An exposed strand edge and a greasy helix ask different things of a binder: one offers backbone hydrogen bonds that need precise alignment, the other nonpolar surface that needs covering. This site on a YxeA family protein from Lactobacillaceae has both, with positively charged loops nearby. All structures and outcomes here come from computed models of the complex, not from measurement.

Target sequence: MRKWIYALVALIVVGLGFGWYQYEYGGQSYYTKITTKGERQVRTADNGDKYIDYQYKLPAYNKAGDKRTVDFNGNKERPLKRNAYLQLKVSRQKGVISWQAVTKGDVPAKATAKLDE

The binder has 73 residues, forming two helices with a short strand between them.

Starting binder: SLFKEFILKILIKGIIKNTKMIEELEEEAKNAEIDEEEGIDKDYVKDHKGILESNISILTTALKMVLEDEANQ

The two are predicted to dock like this:
């Protein structure tokens, strides 16, 4: 009986530990350039209020130059600045979860080469 | 036993880690709201916080089970 309880707890701990590993290391940095004004959307906040957002579907490249088409919202009520470079955090399961504006010099060379083509 | 104490330590560390991740997530979301040069997906923040809270609940339940088994012996 005690061994069964400890075996069950060990399975729970291993399962959560594995999930933690996947969650924490599942995101990758990708880089994109804002080449469009985005698609304007009206979204609804949790409190029912309407607000404006912009959706982007753009090519993005990681440090190695691997391409991924990303689909993300700016989460700003105005379009993101045209020709800005963004660092994106991309989760395998959730897609783009965050972005940050970066300078061109901060973009890995293999990604810049593709984005400025 | 040594295995039991090891399991208790892992459970407690897991609870602490998930709590710190919630705090970091909330700070990141706050910063992204006030900084025009950052953005974060609001649905991700909600879903991620929910997962972390669920992990804490599961780990807390497991911790109680281990402690109650000891108390019943």
């Amino acid at each position: 009986m005690r061994k069964w309880i400890y075996a069950l707890v060990a399975l729970i701990v291993v399962g959560l530990g594995f999930g933690w590993y996947q969650y924490e290391y599942g995101g990758q940095s990708y880089y994109t350039k804002i080449t469009t004004k985005g698609e304007r959307q009206v979204r609804t906040a949790d409190n029912g209020d309407k607000y404006i957002d912009y959706q982007y579907k753009l090519p993005a490249y990681n440090k190695a130059g691997d391409k991924r088409t990303v689909d993300f919202n700016g989460n700003k009520e105005r379009p993101l600045k045209r020709n800005a470079y963004l660092q994106l955090k991309v989760s395998r399961q959730k897609g783009v979860i965050s972005w940050q504006a970066v300078t061109k010099g901060d973009v890995p060379a293999k990604a810049t080469a593709k984005l400025d083509e | 036993s040594l295995f039991k104490e090891f399991i208790l330590k892992i459970l407690i560390k897991g609870i602490i880690k998930n709590t710190k991740m919630i705090e970091e997530l909330e700070e990141e979301a706050k910063n992204a709201e006030i900084d025009e040069e950052e953005g974060i997906d609001k649905d991700y923040v909600k879903d991620h916080k929910g997962i972390l809270e669920s992990n804490i609940s599961i780990l807390t339940t497991a911790l109680k089970m281990v402690l109650e088994d000891e108390a019943n012996q």

Each candidate is compared with the parent sequence, the best design so far.

## Candidate 1

I40G/D47E scores far below the parent sequence. Binder Ile40 normally rests against target Ser98 and hydrogen-bonds through its backbone to Asn75, while binder Asp47 pairs with target Lys94. The variant cannot be placed reliably. Glycine may loosen the strand, but neither swap is tested alone.

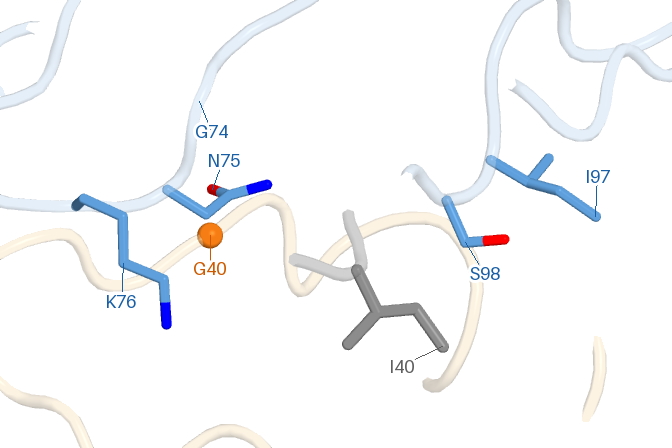
I40G overlaid on the earlier pose, with the old side chain gray, the new residue orange and target residues, including Asn75 and Ser98, blue. In every panel, a dashed line is a polar contact in that particular model; the text counts only contacts that most of the models share.

## Candidate 2

E37G leaves predicted binding about the same. This binder loop position stops packing against target Ala101 but keeps their backbone hydrogen bond, suggesting that the side chain contributes little.

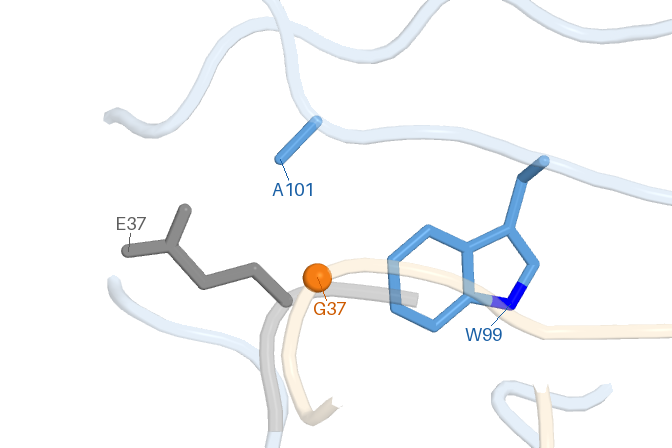
E37G beside target Trp99 and Ala101.

## Candidate 3

With I51F/E70L, predicted binding is stronger. Neither position, both in the binder's second helix, had a steady partner before. Now Phe51 lies against target Gly17, Phe18 and Tyr21, and Leu70 meets target Trp4. A glycine leaves room on a helix for an incoming ring, and leucine suits tryptophan's broad face, so either swap could help. Both are carried forward.

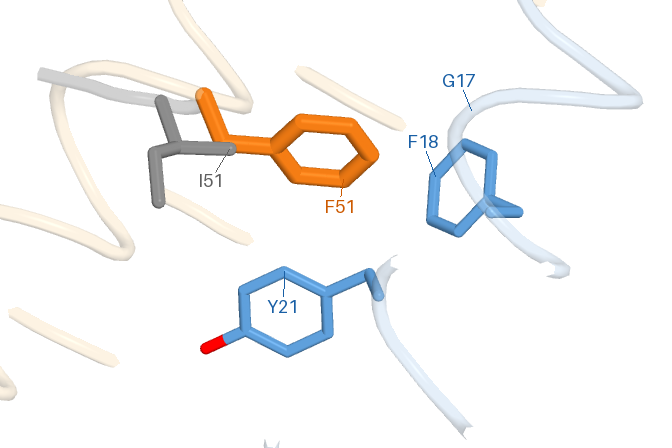
I51F with target Gly17, Phe18 and Tyr21.

## Candidate 4

L52I ranks level with the parent sequence. In the binder's second helix, Leu52 touches target Phe18, whereas isoleucine finds no lasting partner. That contact appears dispensable.

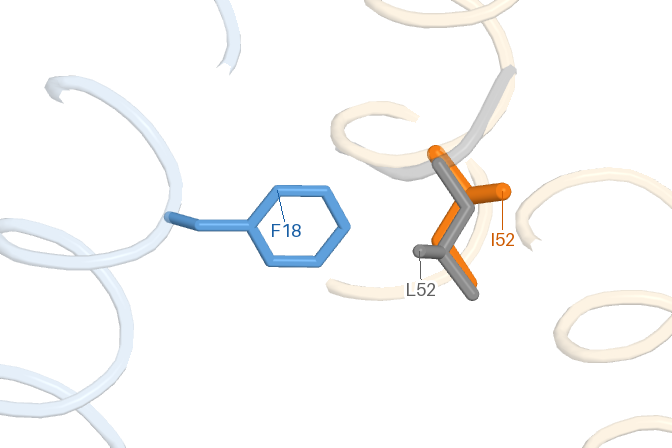
L52I near target Phe18.

## Candidate 5

Computed binding hardly moves with D47N/T61Y. Binder Asn47 keeps the hydrogen bond that aspartate makes to target Tyr25 in this parent sequence, a bond that needs no charge. Binder position 61 has no steady contact as either residue.

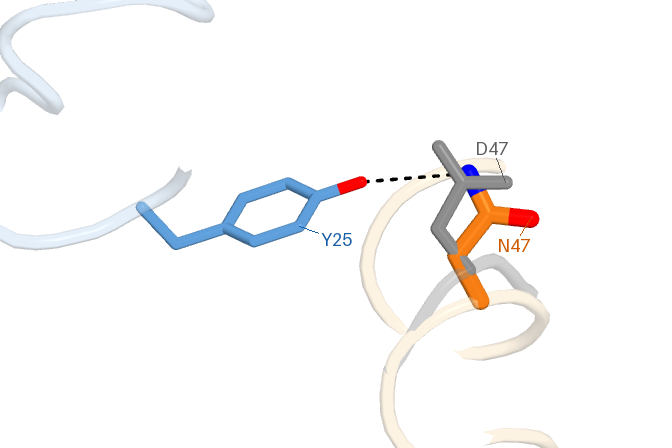
D47N beside target Tyr25.

## Candidate 6

D47S/L59V also scores about even. Binder Ser47 gives up the bond to target Tyr25 and only grazes Tyr21 and Lys94. The shorter Val59 keeps target Val14 but loses Leu11. Elsewhere, binder Ile58 leaves target Ala10 while binder Phe3 gains target Met1 and Leu8, so gains may offset losses.

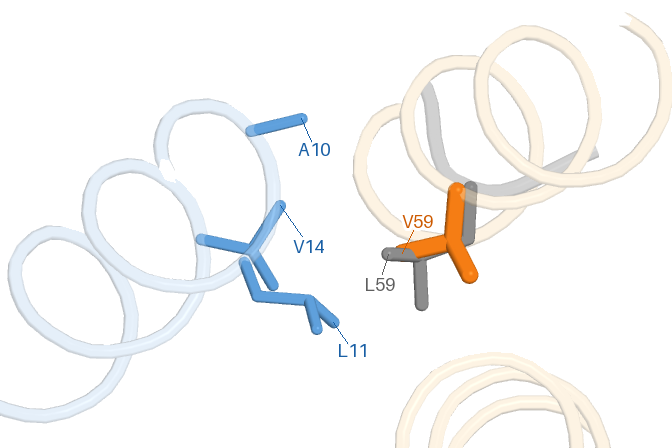
L59V with target Ala10, Leu11 and Val14.

## Candidate 7

K4F/G39V ranks far lower, and the model gives no dependable arrangement of the complex. In the parent sequence, binder Lys4 lies against target Trp4, and binder Gly39 pairs backbone to backbone with target Trp99. A branched valine may crowd that strand pairing, although Phe4 could share the blame.

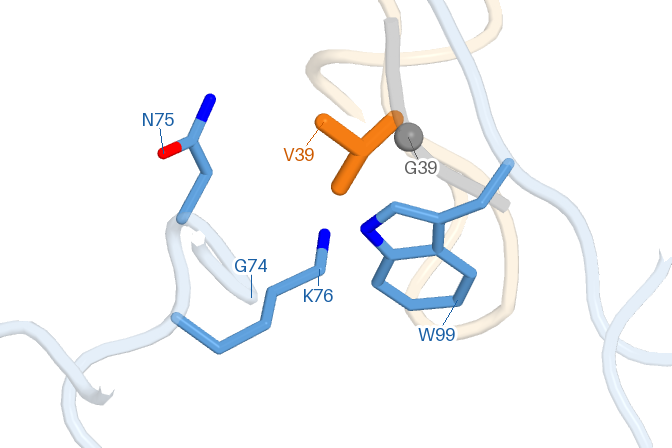
G39V among target Gly74, Asn75, Lys76 and Trp99.

## Candidate 8

Predicted binding is far weaker for G39W/I40A, again without a trustworthy pose. Both swaps alter the binder strand where it meets target Asn75, Ser98 and Trp99. Tryptophan may not fit where glycine sits, and alanine offers less packing surface than isoleucine, but the effects cannot be separated.

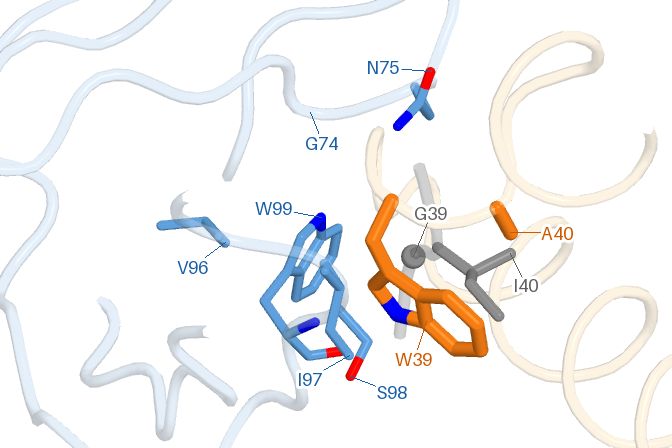
G39W/I40A overlaid on the earlier pose, near target Asn75, Ser98 and Trp99.

## Candidate 9

A32D sends computed binding sharply down. This residue in the binder's first helix keeps its backbone hydrogen bond to target Lys76 and even adds a salt bridge to it, so the contacts do not explain the result. One possibility is that aspartate, a poorer helix former than alanine, costs more than the ion pair returns.

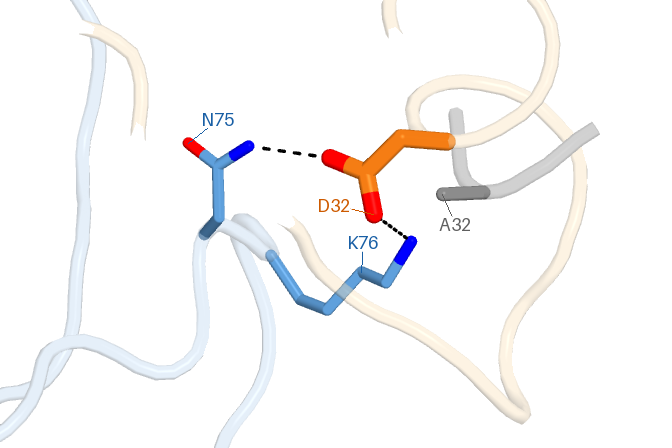
A32D beside target Asn75 and Lys76.

## Candidate 10

The modelled interaction gets weaker with Y44I/D69Y. Binder Ile44 retains tyrosine's contacts with target Tyr25 and Ile97 and adds Lys94. At the other end of the second helix, Tyr69 still touches target Lys3 but lacks aspartate's hydrogen bond to Trp4. That loss is a plausible cause, though not an isolated one.

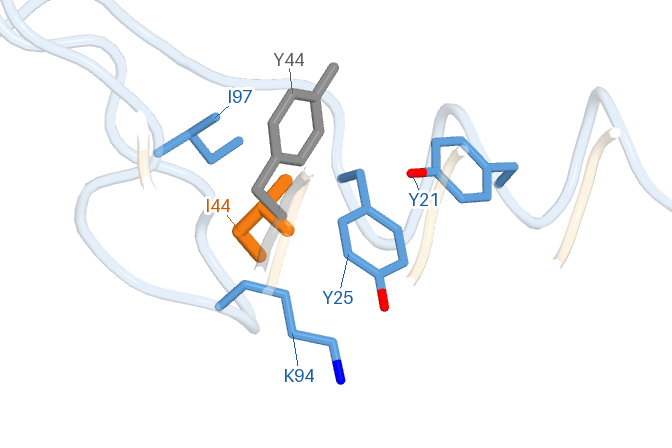
Y44I with target Tyr21, Tyr25, Lys94 and Ile97.

## Candidate 11

I10Q scores above the parent sequence and is carried forward. In the binder's first helix, glutamine lies against target Leu11 as isoleucine did, and binder Phe3 gains contact with target Leu8. Glutamine may suit an interface rim, packing with its methylenes while its amide faces water, or the benefit may come indirectly through Phe3.

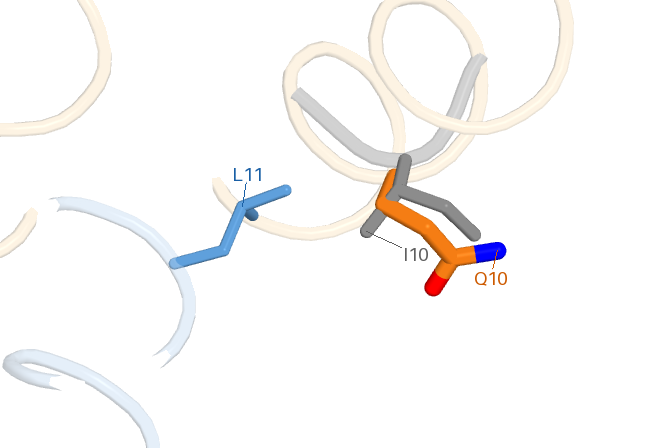
I10Q beside target Leu11.

## Candidate 12

E36G/L70V ranks lower. The binder loop loses its salt bridge from Glu36 to target Arg78, and glycine only brushes target Lys76 and Trp99. Binder Val70 still meets target Trp4, and binder Ala62 gains target Tyr6. The missing charge pair is a likely cause, but the smaller valine may also matter.

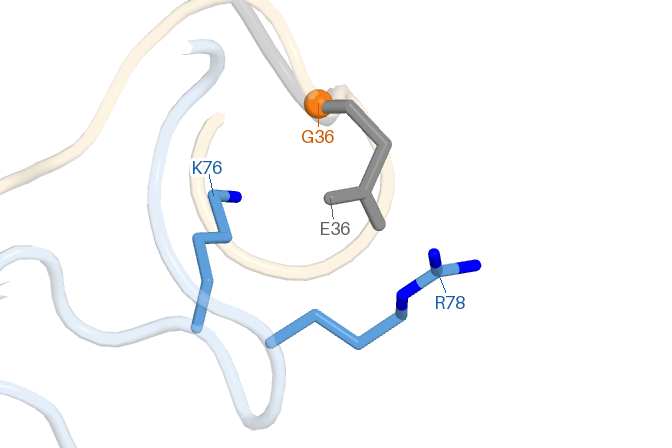
E36G near target Lys76 and Arg78.

## Candidate 13

With G39L/Y44W, the modelled interaction gets much weaker. Binder Leu39 keeps the backbone pairing with target Trp99 and presses against it and Asn75. Binder Trp44 touches target Lys94 and Ile97 and bonds to the Tyr25 backbone. However, binder Ala32, Asp35 and Glu38 all lose their backbone hydrogen bonds to target Lys76. Bulk at position 39 may pry this region open, which fits the valine and tryptophan results, although each comes with a second swap.

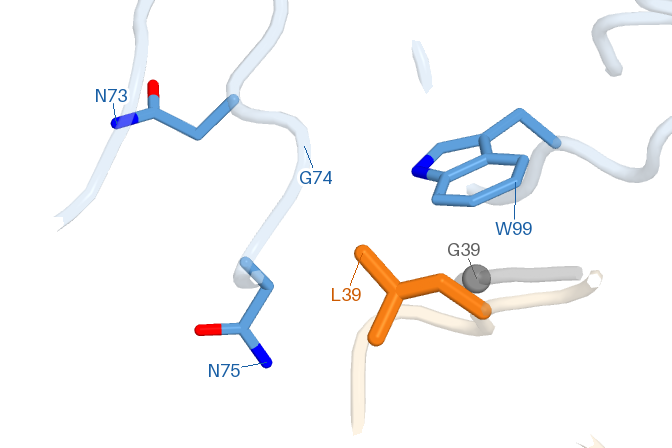
G39L among target Asn73, Gly74, Asn75 and Trp99.

## Candidate 14

M21R/D69G scores far below the parent sequence. Binder Met21, in the first helix, lies against target Phe18, which arginine scarcely reaches. Binder Gly69 loses the hydrogen bond to target Trp4 and most contact with Lys3. The drop may reflect loosening at two separate places along the target helix.

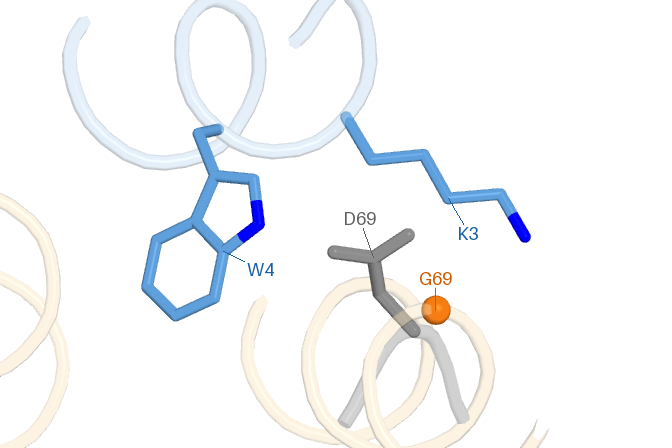
D69G beside target Lys3 and Trp4.

## Candidate 15

S57L makes no appreciable difference to predicted binding. Neither residue at this position in the binder's second helix steadily touches the target, so the added nonpolar surface presumably has nothing to cover.

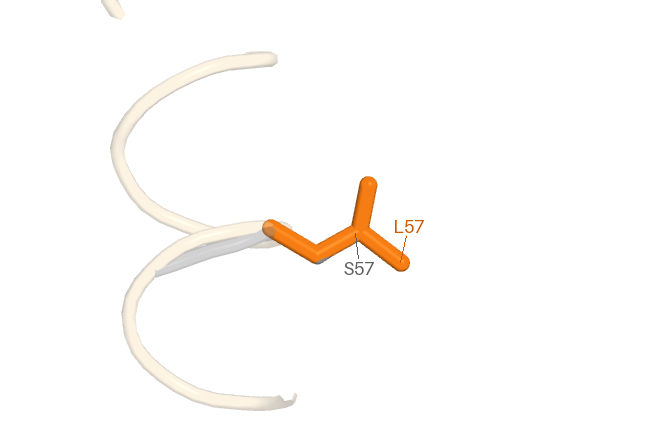
S57L, with no target residue close enough to draw.

## Candidate 16

Computed binding goes down with L8E. Leu8, in the binder's first helix, nestles against target Trp4, while glutamate makes only glancing contact. A carboxylate probably prefers water to the ring's face, and a new contact between binder Ala62 and target Tyr6 does not compensate.

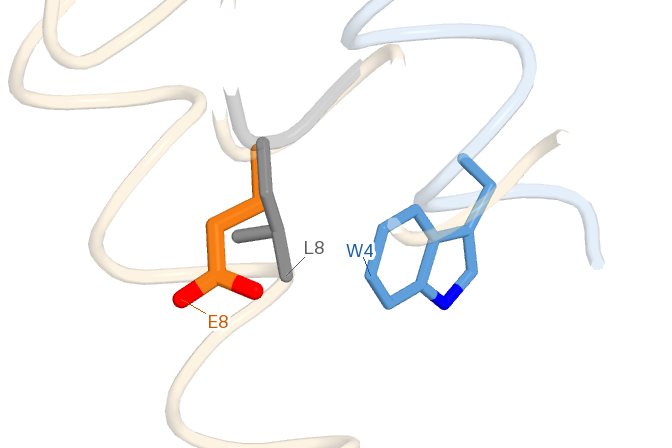
L8E beside target Trp4.

## Candidate 17

For D47M/V66F, predicted binding is weaker. Binder position 47 trades a salt bridge with target Lys94 for packing against Tyr21 and Tyr25, and binder Asp41 takes over the lysine. Phe66 touches target Trp4 as valine did, but binder Ile7, Asp69 and Leu70 lose their hold on that ring, even as binder Leu11 gains target Ala7. The larger phenylalanine may displace its neighbours, though a role for Met47 cannot be excluded.

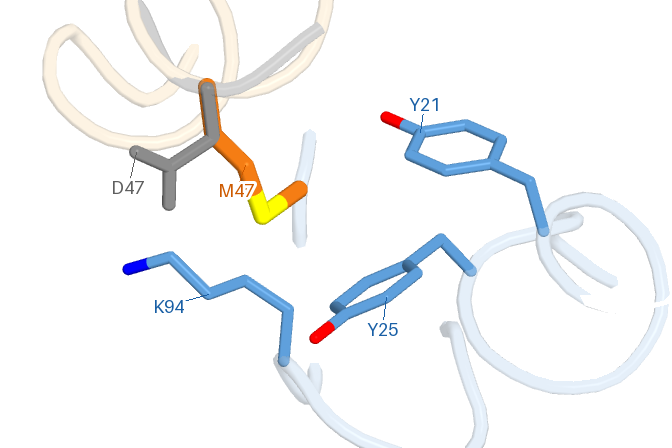
D47M with target Tyr21, Tyr25 and Lys94.

## What the predictions favor

The best design is candidate 11, which carries I10Q/I51F/E70L and ranks far higher than the start.

Final binder: SLFKEFILKQLIKGIIKNTKMIEELEEEAKNAEIDEEEGIDKDYVKDHKGFLESNISILTTALKMVLEDLANQ

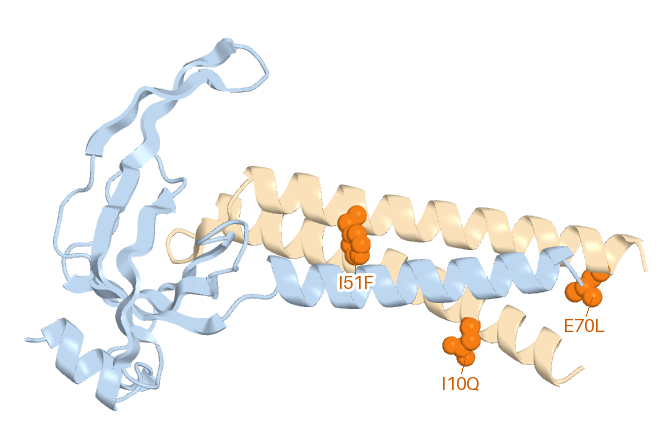
The final complex, with the target pale blue, the binder pale orange and side chains that differ from the start as orange spheres.

Along the target helix, the predictions favor well-fitted nonpolar side chains. Binder Phe3, Ile7, Leu8, Val66 and Leu70 surround target Trp4, with binder Asp69 supplying a hydrogen bond. Farther along, binder Met21 and an aromatic ring at 51 cover the patch around target Phe18, while glutamine is preferred to isoleucine at binder position 10.

At the target strand and loops, they favor preserving backbone geometry. That means keeping binder Gly39 and Ile40, the backbone pairing with target Ile97, Trp99 and Ala101, and the backbone bonds to target Lys76, along with an acidic residue at binder position 36 for target Arg78.

Binder positions 37, 52, 57 and 61 tolerate the swaps tried, and 47 accepts small polar residues. The models argue against negative charge at binder positions 8 and 32 and, less directly because the swaps come in pairs, against bulk at 39 or 66, arginine at 21 and loss of Asp69.